The binder here covers a patch of strands and loops on a porin family protein from Alkalicaulis satelles, where small hydrophobic side chains and methionines lie beside acidic residues. All the structures and binding outcomes below come from computation, with nothing measured at the bench.

The target sequence: MKMLLSASAAMAVLSGGAYAQISQAYVGLGGSRVDADDVNLNAFNVRLGADLNEFFAIEGEGLIGVGDDTAGGVKVKLNYGVAGFVRARAPLGDGFSVHARAGFGWLEAEATAGGMTMSEDESGFGYGAGAEWMFAGPNGLRFDYTRYNMFDDINVWTVSYVRRF

The starting binder, a nanobody: QVQLVESGGGLVQAGGSLRLSCAASGFPIALYNTHWYRQAPGKEREWVAAIRFPGSKTHYADSVKGRFTISRDNAKNTVYLQMNSLKPEDTAVYYCNVQSWGRSRNGKNYWGQGTQVTVSA

Predicted structure:
């Protein structure tokens, strides 16, 4: 697997006791629903994270828009998004945890009307909360709600598979 | 070249109606948020109404709610302000304003020249 080879390369660089640090990394893969006013868009979600300690992590997240939506005779499409967060986690037992995160994101969207297409990008603060269930060792499911202060405020709902290392 | 041209102003008696037009050229108005503002003599410019991209939501100042209706005709590339039950205090120069739909980072803020509305008692 290409991702396993990448993790092996990271372990080789971090030799010695550094493999305890690698057990603090995680990836996520899933789908997101991006809601902004009358417009609802789907996106592919990719996440990389690293635990700083048992309570806090840093993570980066990418969105790749899938499909489009039409409102008021205007077609809207999400091109892509990227974001970075600090995540605070609280365990609830039995592999369940809840978390909150805050950070900053950048999104690009485009709109088409009357045969003309325009794109806009914006950045803004993002904050949200979620839950995670590690149901089989390093494997889990994660649910997130995130609000971004951009494009007249947007809400993003994400379901993802999580793999911890 | 981007232009906004307001029209439809004039003199009307109290209780009457006018329809203002904001015609855009050089860009599709449907891709922007459009606002109407007004400025009475000796007063600061005040916001009146807005129609937001992508055209499904409208907002009004309390002073005009229920009397004014903002709408958009994408085929004519024009935004309208239907003004009913006009009062002398509605007397002002009315301005059309168009803003980019990305909220915090744009230089796209276009104004028209304005159209005079005078409401006589």
């Amino acid at each position: 697997m290409k991702m396993l080879l990448s993790a092996s390369a990271a372990m080789a660089v971090l030799s010695g006791g550094a493999y305890a640090q690698i057990s603090q990394a995680y990836v996520g893969l899933g789908g997101s629903r991006v809601d902004a006013d009358d417009v609802n868009l789907n996106a592919f979600n990719v996440r990389l994270g690293a635990d700083l300690n048992e309570f806090f992590a840093i993570e980066g997240e990418g969105l790749i828009g899938v499909g489009d939506d039409t409102a008021g005779g205007v077609k809207v499409k999400l091109n892509y998004g990227v974001a970075g967060f600090v995540r605070a986690r609280a365990p609830l037992g039995d592999g369940f945890s809840v978390h909150a995160r805050a950070g900053f994101g950048w999104l690009e969207a485009e709109a088409t009307a009357g045969g003309m297409t325009m794109s806009e990008d914006e950045s803004g603060f993002g904050y949200g909360a979620g839950a995670e269930w590690m149901f089989a060792g390093p494997n889990g499911l994660r649910f997130d709600y995130t609000r971004y202060n951009m494009f007249d405020d947007i809400n993003v709902w994400t379901v993802s598979y999580v793999r911890r290392f | 070249q981007v232009q906004l041209v307001e029209s439809g102003g004039g003199l009307v008696q109290a209780g009457g109606s006018l329809r203002l037009s904001c015609a855009a050229s050089g860009f599709p108005i449907a891709l922007y948020n459009t606002h109407w503002y007004r400025q009475a003599p000796g007063k600061e410019r005040e916001w009146v109404a807005a129609i937001r991209f992508p055209g499904s939501k409208t907002h009004y100042a309390d002073s005009v709610k229920g009397r004014f209706t903002i709408s958009r005709d994408n085929a004519k590339n024009t935004v309208y302000l239907q003004m009913n039950s006009l009062k002398p205090e509605d007397t002002a120069v009315y301005y059309c304003n168009v803003q980019s739909w990305g909220r915090s980072r744009n230089g796209k803020n276009y104004w028209g020249q304005g159209t005079q509305v005078t409401v006589s008692a």

Residues are numbered sequentially along each chain, with no antibody numbering scheme. Each variant is compared with the parent sequence, the best design up to that point.

Problem: The binder's S56, in CDR2, grazes target D38. Changing S to G at position 56 would impair predicted recognition. True?

Solution: Not true; recognition is predicted to improve, and this variant becomes the parent sequence. G56 still only grazes D38, and binder K57 loses its salt bridge to target D37. The contacts don't explain the gain, though glycine may let the loop bend more comfortably.

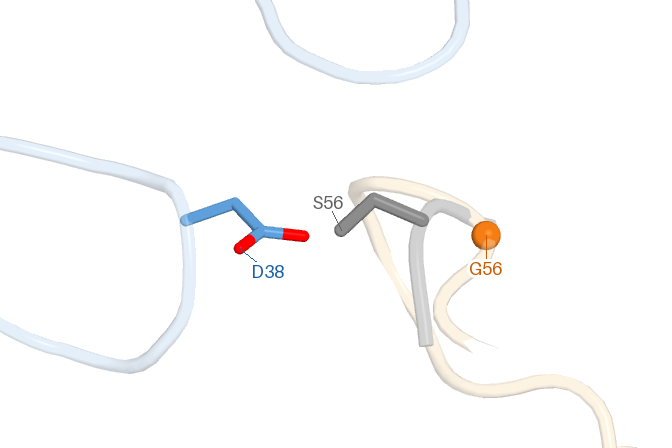
S to G at position 56 beside target D38, with the old side chain gray, the new one orange and target residues blue. Dashes in these pictures mark polar contacts in a single prediction; a bond that most other predictions lack is treated as absent in the text.

Problem: In the new parent, R103 in CDR3 only brushes target E122. Does R to P at position 103 strengthen predicted binding?

Solution: No, it stays about the same, so the parent is retained. Proline rests against target D121 and E122, suggesting that a positive charge here is dispensable at this stage.

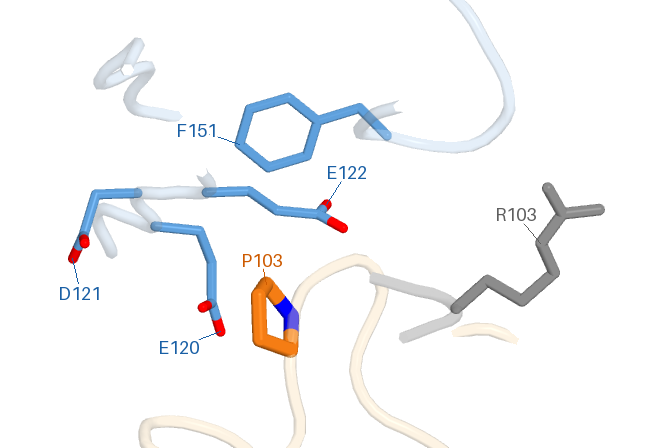
R to P at position 103 near target E120, D121, E122 and F151, with the old binder laid onto the new pose.

Problem: The binder's G56 lies at the edge of target D38. Might a variant with G to D at position 56 be expected to bind more poorly?

Solution: Yes, poorer binding is expected. The aspartate just reaches target G72, and nearby contacts shuffle: binder F53 gains target V76, while binder P54 trades V74 for V39. Lost flexibility, or a negative charge near an acidic loop, could be responsible.

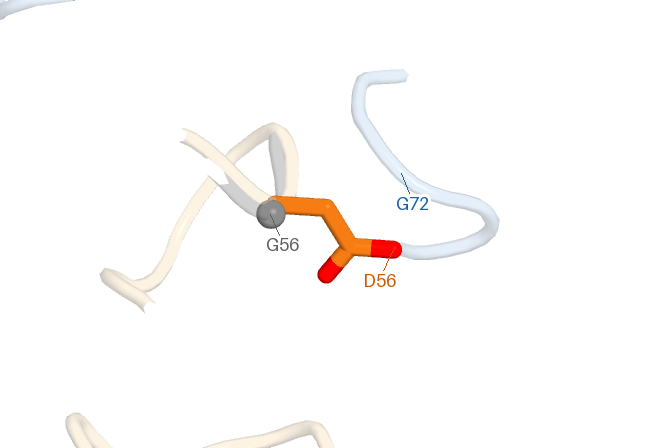
G to D at position 56, with target G72.

Problem: Next door, binder G55 lightly touches target D38, A71 and G72. Is predicted binding preserved with G to H at position 55?

Solution: No, it's reduced. Histidine lies against D38 and A71, but the added contact doesn't pay. This turn may prefer a residue without a side chain.

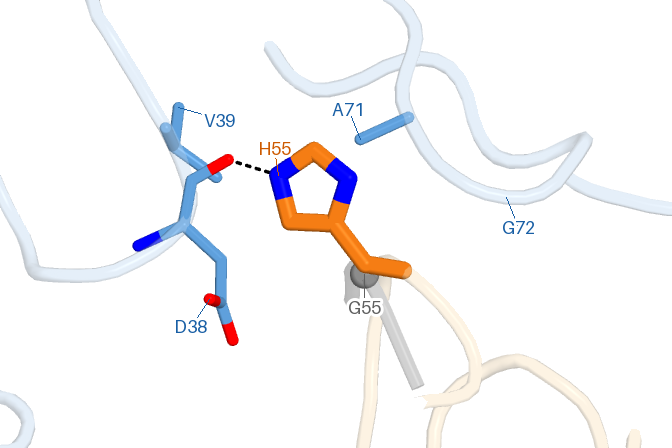
G to H at position 55, with target D38, V39, A71 and G72.

Problem: A30, in the binder's CDR1, skims target V74 and A113. Does A to G at position 30 make the binder stickier in the model?

Solution: No, it is predicted to be less sticky. Glycine keeps only the faint contact with V74. The alanine methyl probably supplies a little hydrophobic contact or steadies the loop.

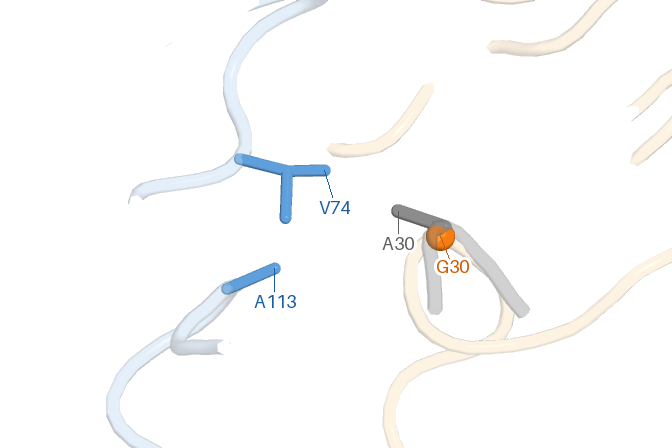
A to G at position 30, with target V74 and A113.

Problem: Binder F53 sits against target V74 and A111, R103 brushes target E122, and R105 forms a salt bridge with target D121. Combining F to N at position 53, R to K at position 103 and R to S at position 105 would impair predicted recognition. True?

Solution: True, the predicted impairment is large. N53 finds no lasting contact, K103 makes a backbone-to-backbone hydrogen bond with D121, and S105 merely grazes target E120. Binder P54 also loses V74. Removing the aromatic ring and the salt bridge could both hurt, but their effects can't be separated.

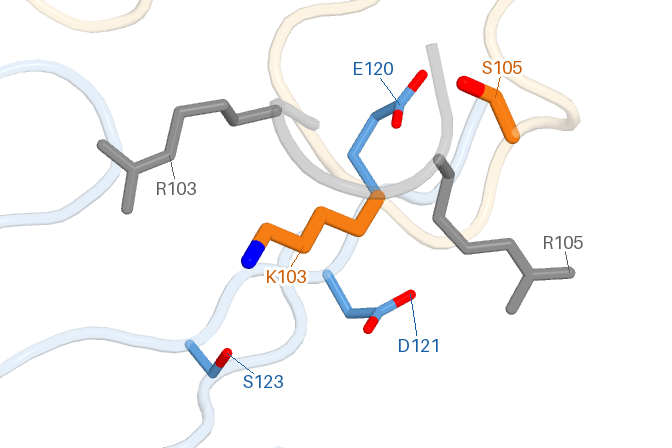
R to K at position 103 and R to S at position 105 near target E120, D121 and S123, with the old binder laid onto the new pose.

Problem: Binder Y32 leans on target M118, while G55 lightly touches target D38, A71 and G72, and R103 brushes E122. Do Y to D at position 32, G to Y at position 55 and R to F at position 103 together strengthen predicted binding?

Solution: No, predicted binding gets much weaker. The model cannot place this variant with confidence, so there are no new contacts to interpret and no single mutation to blame.

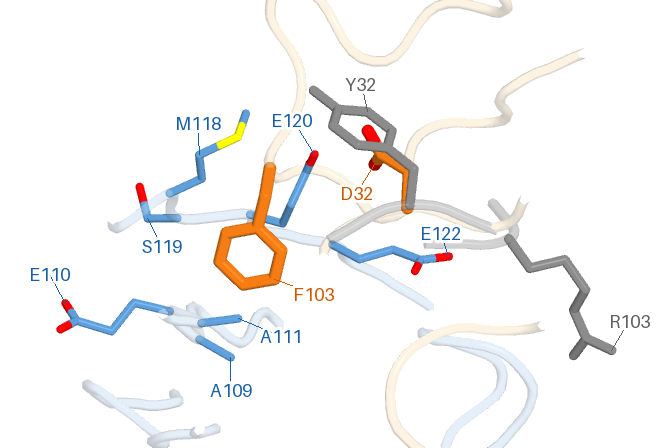
R to F at position 103 and Y to D at position 32 near target A109, A111, M118, E120 and E122, with the variant laid onto the earlier pose.

Problem: P28, in CDR1, rests on target M116. Might a variant with P to S at position 28 be expected to bind more poorly?

Solution: No; it should bind better, and it becomes the parent sequence. Serine keeps the M116 contact and hydrogen-bonds to the backbone of target A113, while binder L31 now reaches M116 too. The new bond may help, as may freeing the loop from proline's rigid ring.

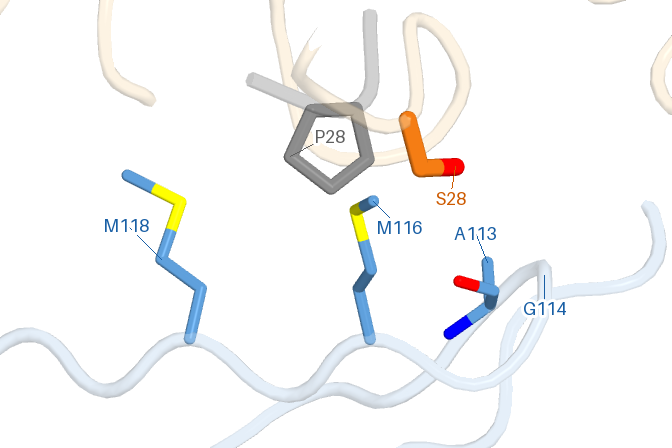
P to S at position 28, with target A113, G114, M116 and M118.

Problem: Binder L31 nestles among target A111, T112, A113, M116 and M118. Is predicted binding preserved with L to F at position 31?

Solution: No, it's sharply reduced. Phenylalanine touches the same residues, but binder S28 loses both its A113 hydrogen bond and its M116 contact, and framework R72 loses a hydrogen bond to the backbone of target G72. In this parent, the larger ring seems to displace its neighbors.

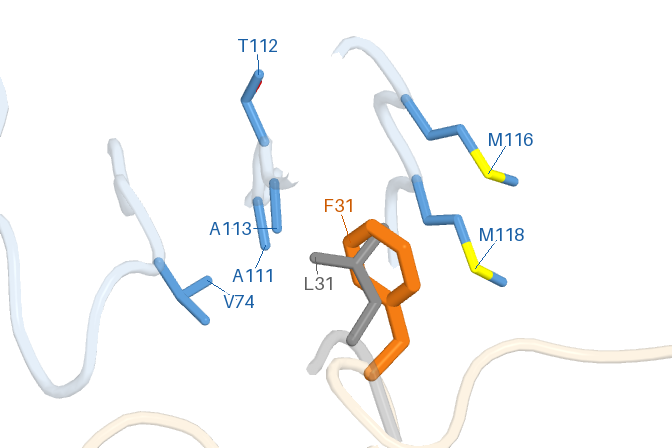
L to F at position 31, with target V74, A111, T112, A113, M116 and M118.

Problem: The parent still has S28 engaging target A113 and M116, and L31 in its hydrophobic patch, while S100 in CDR3 grazes target M118 and E120. Do S to A at position 28, L to F at position 31 and S to Y at position 100 together make the binder stickier in the model?

Solution: Yes, it is predicted to be stickier, and all three mutations enter the parent sequence. A28 only brushes M116, and F31 covers the same patch as leucine. Y100 lies against M118 and E120 and hydrogen-bonds to E120. Binder W101 gains target A111 and the R103 backbone bonds to E120, although binder Y32 leaves M118. The new tyrosine contacts, or no longer relying on the S28 bond, may explain why phenylalanine is now accommodated.

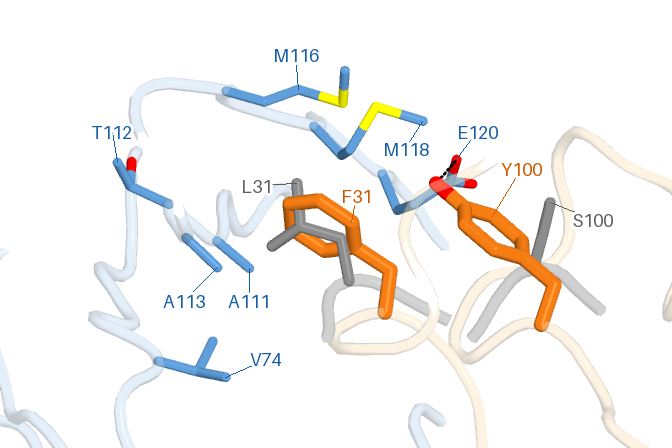
L to F at position 31 and S to Y at position 100, with target V74, A111, T112, A113, M116, M118 and E120.

Problem: Binder Y100 now engages target M118 and E120. Changing Y to L at position 100 would impair predicted recognition. True?

Solution: True, predicted recognition is badly impaired. Leucine makes no stable contact. Binder W101 loses target A111, and the hydrogen bonds from binder R103 to E120 and binder N74 to the target G72 backbone disappear. Hydrophobicity alone seems unable to replace tyrosine's reach and shape.

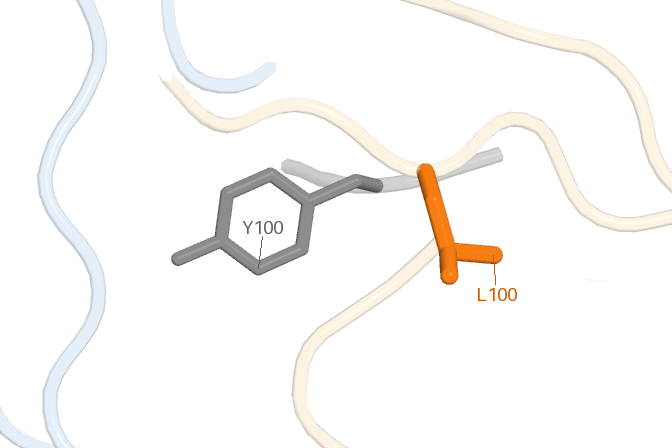
Y to L at position 100, with the old binder laid onto the new pose and no target residue close enough to draw.

Problem: Binder F31 covers the patch around target A113, G56 grazes target D38, and W101 spans target A109, A111, E120 and F151. Do F to L at position 31, G to S at position 56 and W to F at position 101 together strengthen predicted binding?

Solution: No, predicted binding falls steeply. L31 holds only A111 and M118, and F101 just skims target E122. S56 hydrogen-bonds to D38, but the binder's G55 backbone loses its own bond to that residue. Reduced hydrophobic coverage is a plausible cause, though the mutations are confounded.

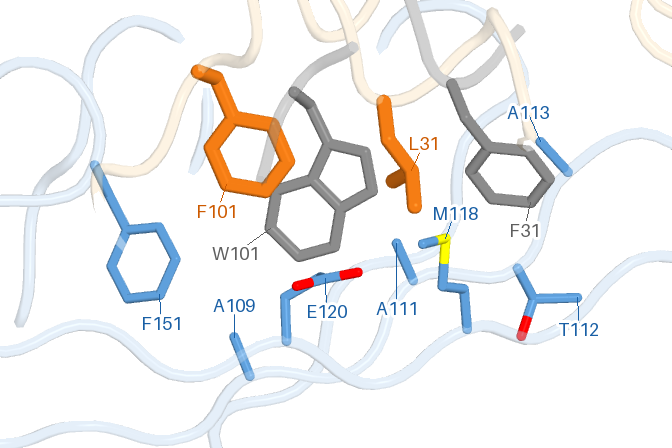
F to L at position 31 and W to F at position 101, with target A109, A111, T112, A113, M118, E120 and F151.

Problem: Binder Y100 contacts target M118 and hydrogen-bonds to target E120. Might a variant with Y to F at position 100 be expected to bind more poorly?

Solution: Yes, poorer binding is expected, though the drop is smaller than with leucine. The ring still lies against both residues, but the hydrogen bond is gone. This suggests that ring and hydroxyl each contribute.

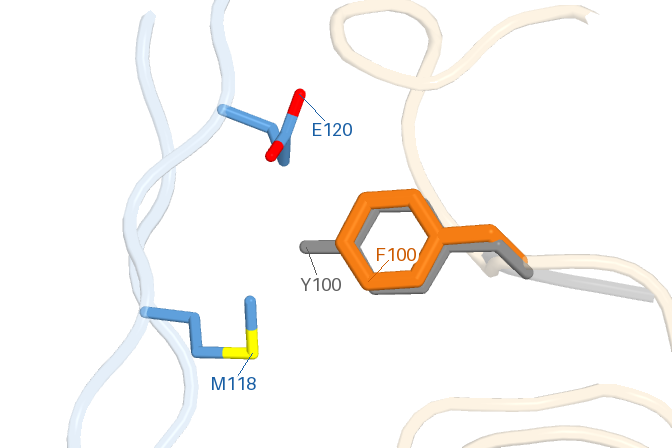
Y to F at position 100, with target M118 and E120.

Problem: Binder W101 stretches across target A109, A111, E120 and F151. Is predicted binding preserved with W to L at position 101?

Solution: No, it's greatly reduced. Leucine finds no steady partner and the binder shifts. Some contacts form elsewhere, but binder F31 loses target M116, and R103 lets go of target E120 and E122. The broad indole ring probably anchors the pose.

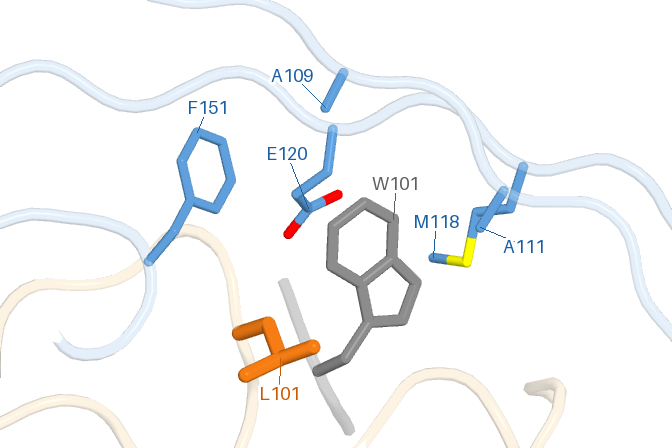
W to L at position 101, with target A109, A111, M118, E120 and F151.

Problem: Binder F31 touches target A111, T112, A113, M116 and M118. Does F to L at position 31, on its own, make the binder stickier in the model?

Solution: No, it is predicted to be less sticky. Leucine gives up T112 and M116, and binder S104 loses a backbone hydrogen bond to target E120, although binder A28 settles against A113 and M116. Phenylalanine thus appears to fit better alongside A28 and Y100, whereas leucine was favored with serine at both positions.

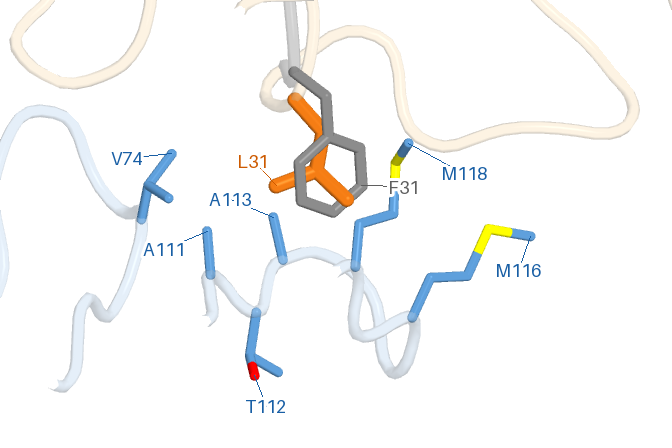
F to L at position 31, with target V74, A111, T112, A113, M116 and M118.

The best design overall carries P to A at position 28, L to F at position 31, S to G at position 56 and S to Y at position 100. It is predicted to bind far better than the starting nanobody, with moderate confidence in the modelled interface.

Its sequence: QVQLVESGGGLVQAGGSLRLSCAASGFAIAFYNTHWYRQAPGKEREWVAAIRFPGGKTHYADSVKGRFTISRDNAKNTVYLQMNSLKPEDTAVYYCNVQYWGRSRNGKNYWGQGTQVTVSA

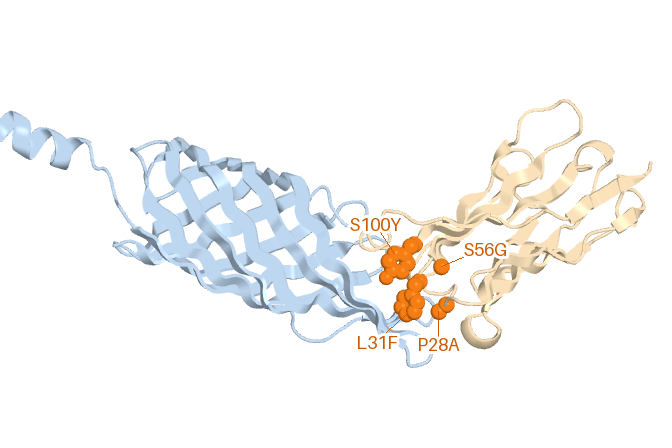
The whole final complex, with the target pale blue, the binder pale orange and side chains that differ from the start as orange spheres.

For this target, the predictions favor aromatic side chains over the hydrophobic strands and hydrogen-bond donors at the acidic edges. The binder does best with tryptophan at 101, across target A109, A111, E120 and F151, and tyrosine at 100, with its ring on target M118 and its hydroxyl bonded to E120. Phenylalanine at 31 suits the patch from target A111 to M118, but was favored only in company with A28 and Y100.

Other modelled contacts were not tested individually in the final design. Binder F53 and P54 cover target V74, R52 forms salt bridges with target D37 and D152, and R103 and S104 engage target E120. Framework R72 and N74 hydrogen-bond to the backbone of target G72.

The predictions also favor keeping glycine at binder positions 55 and 56 and alanine at 30. They argue against leucine at 100 or 101, bulky or acidic replacements in the CDR2 glycine turn, and judging position 31 apart from its neighbors.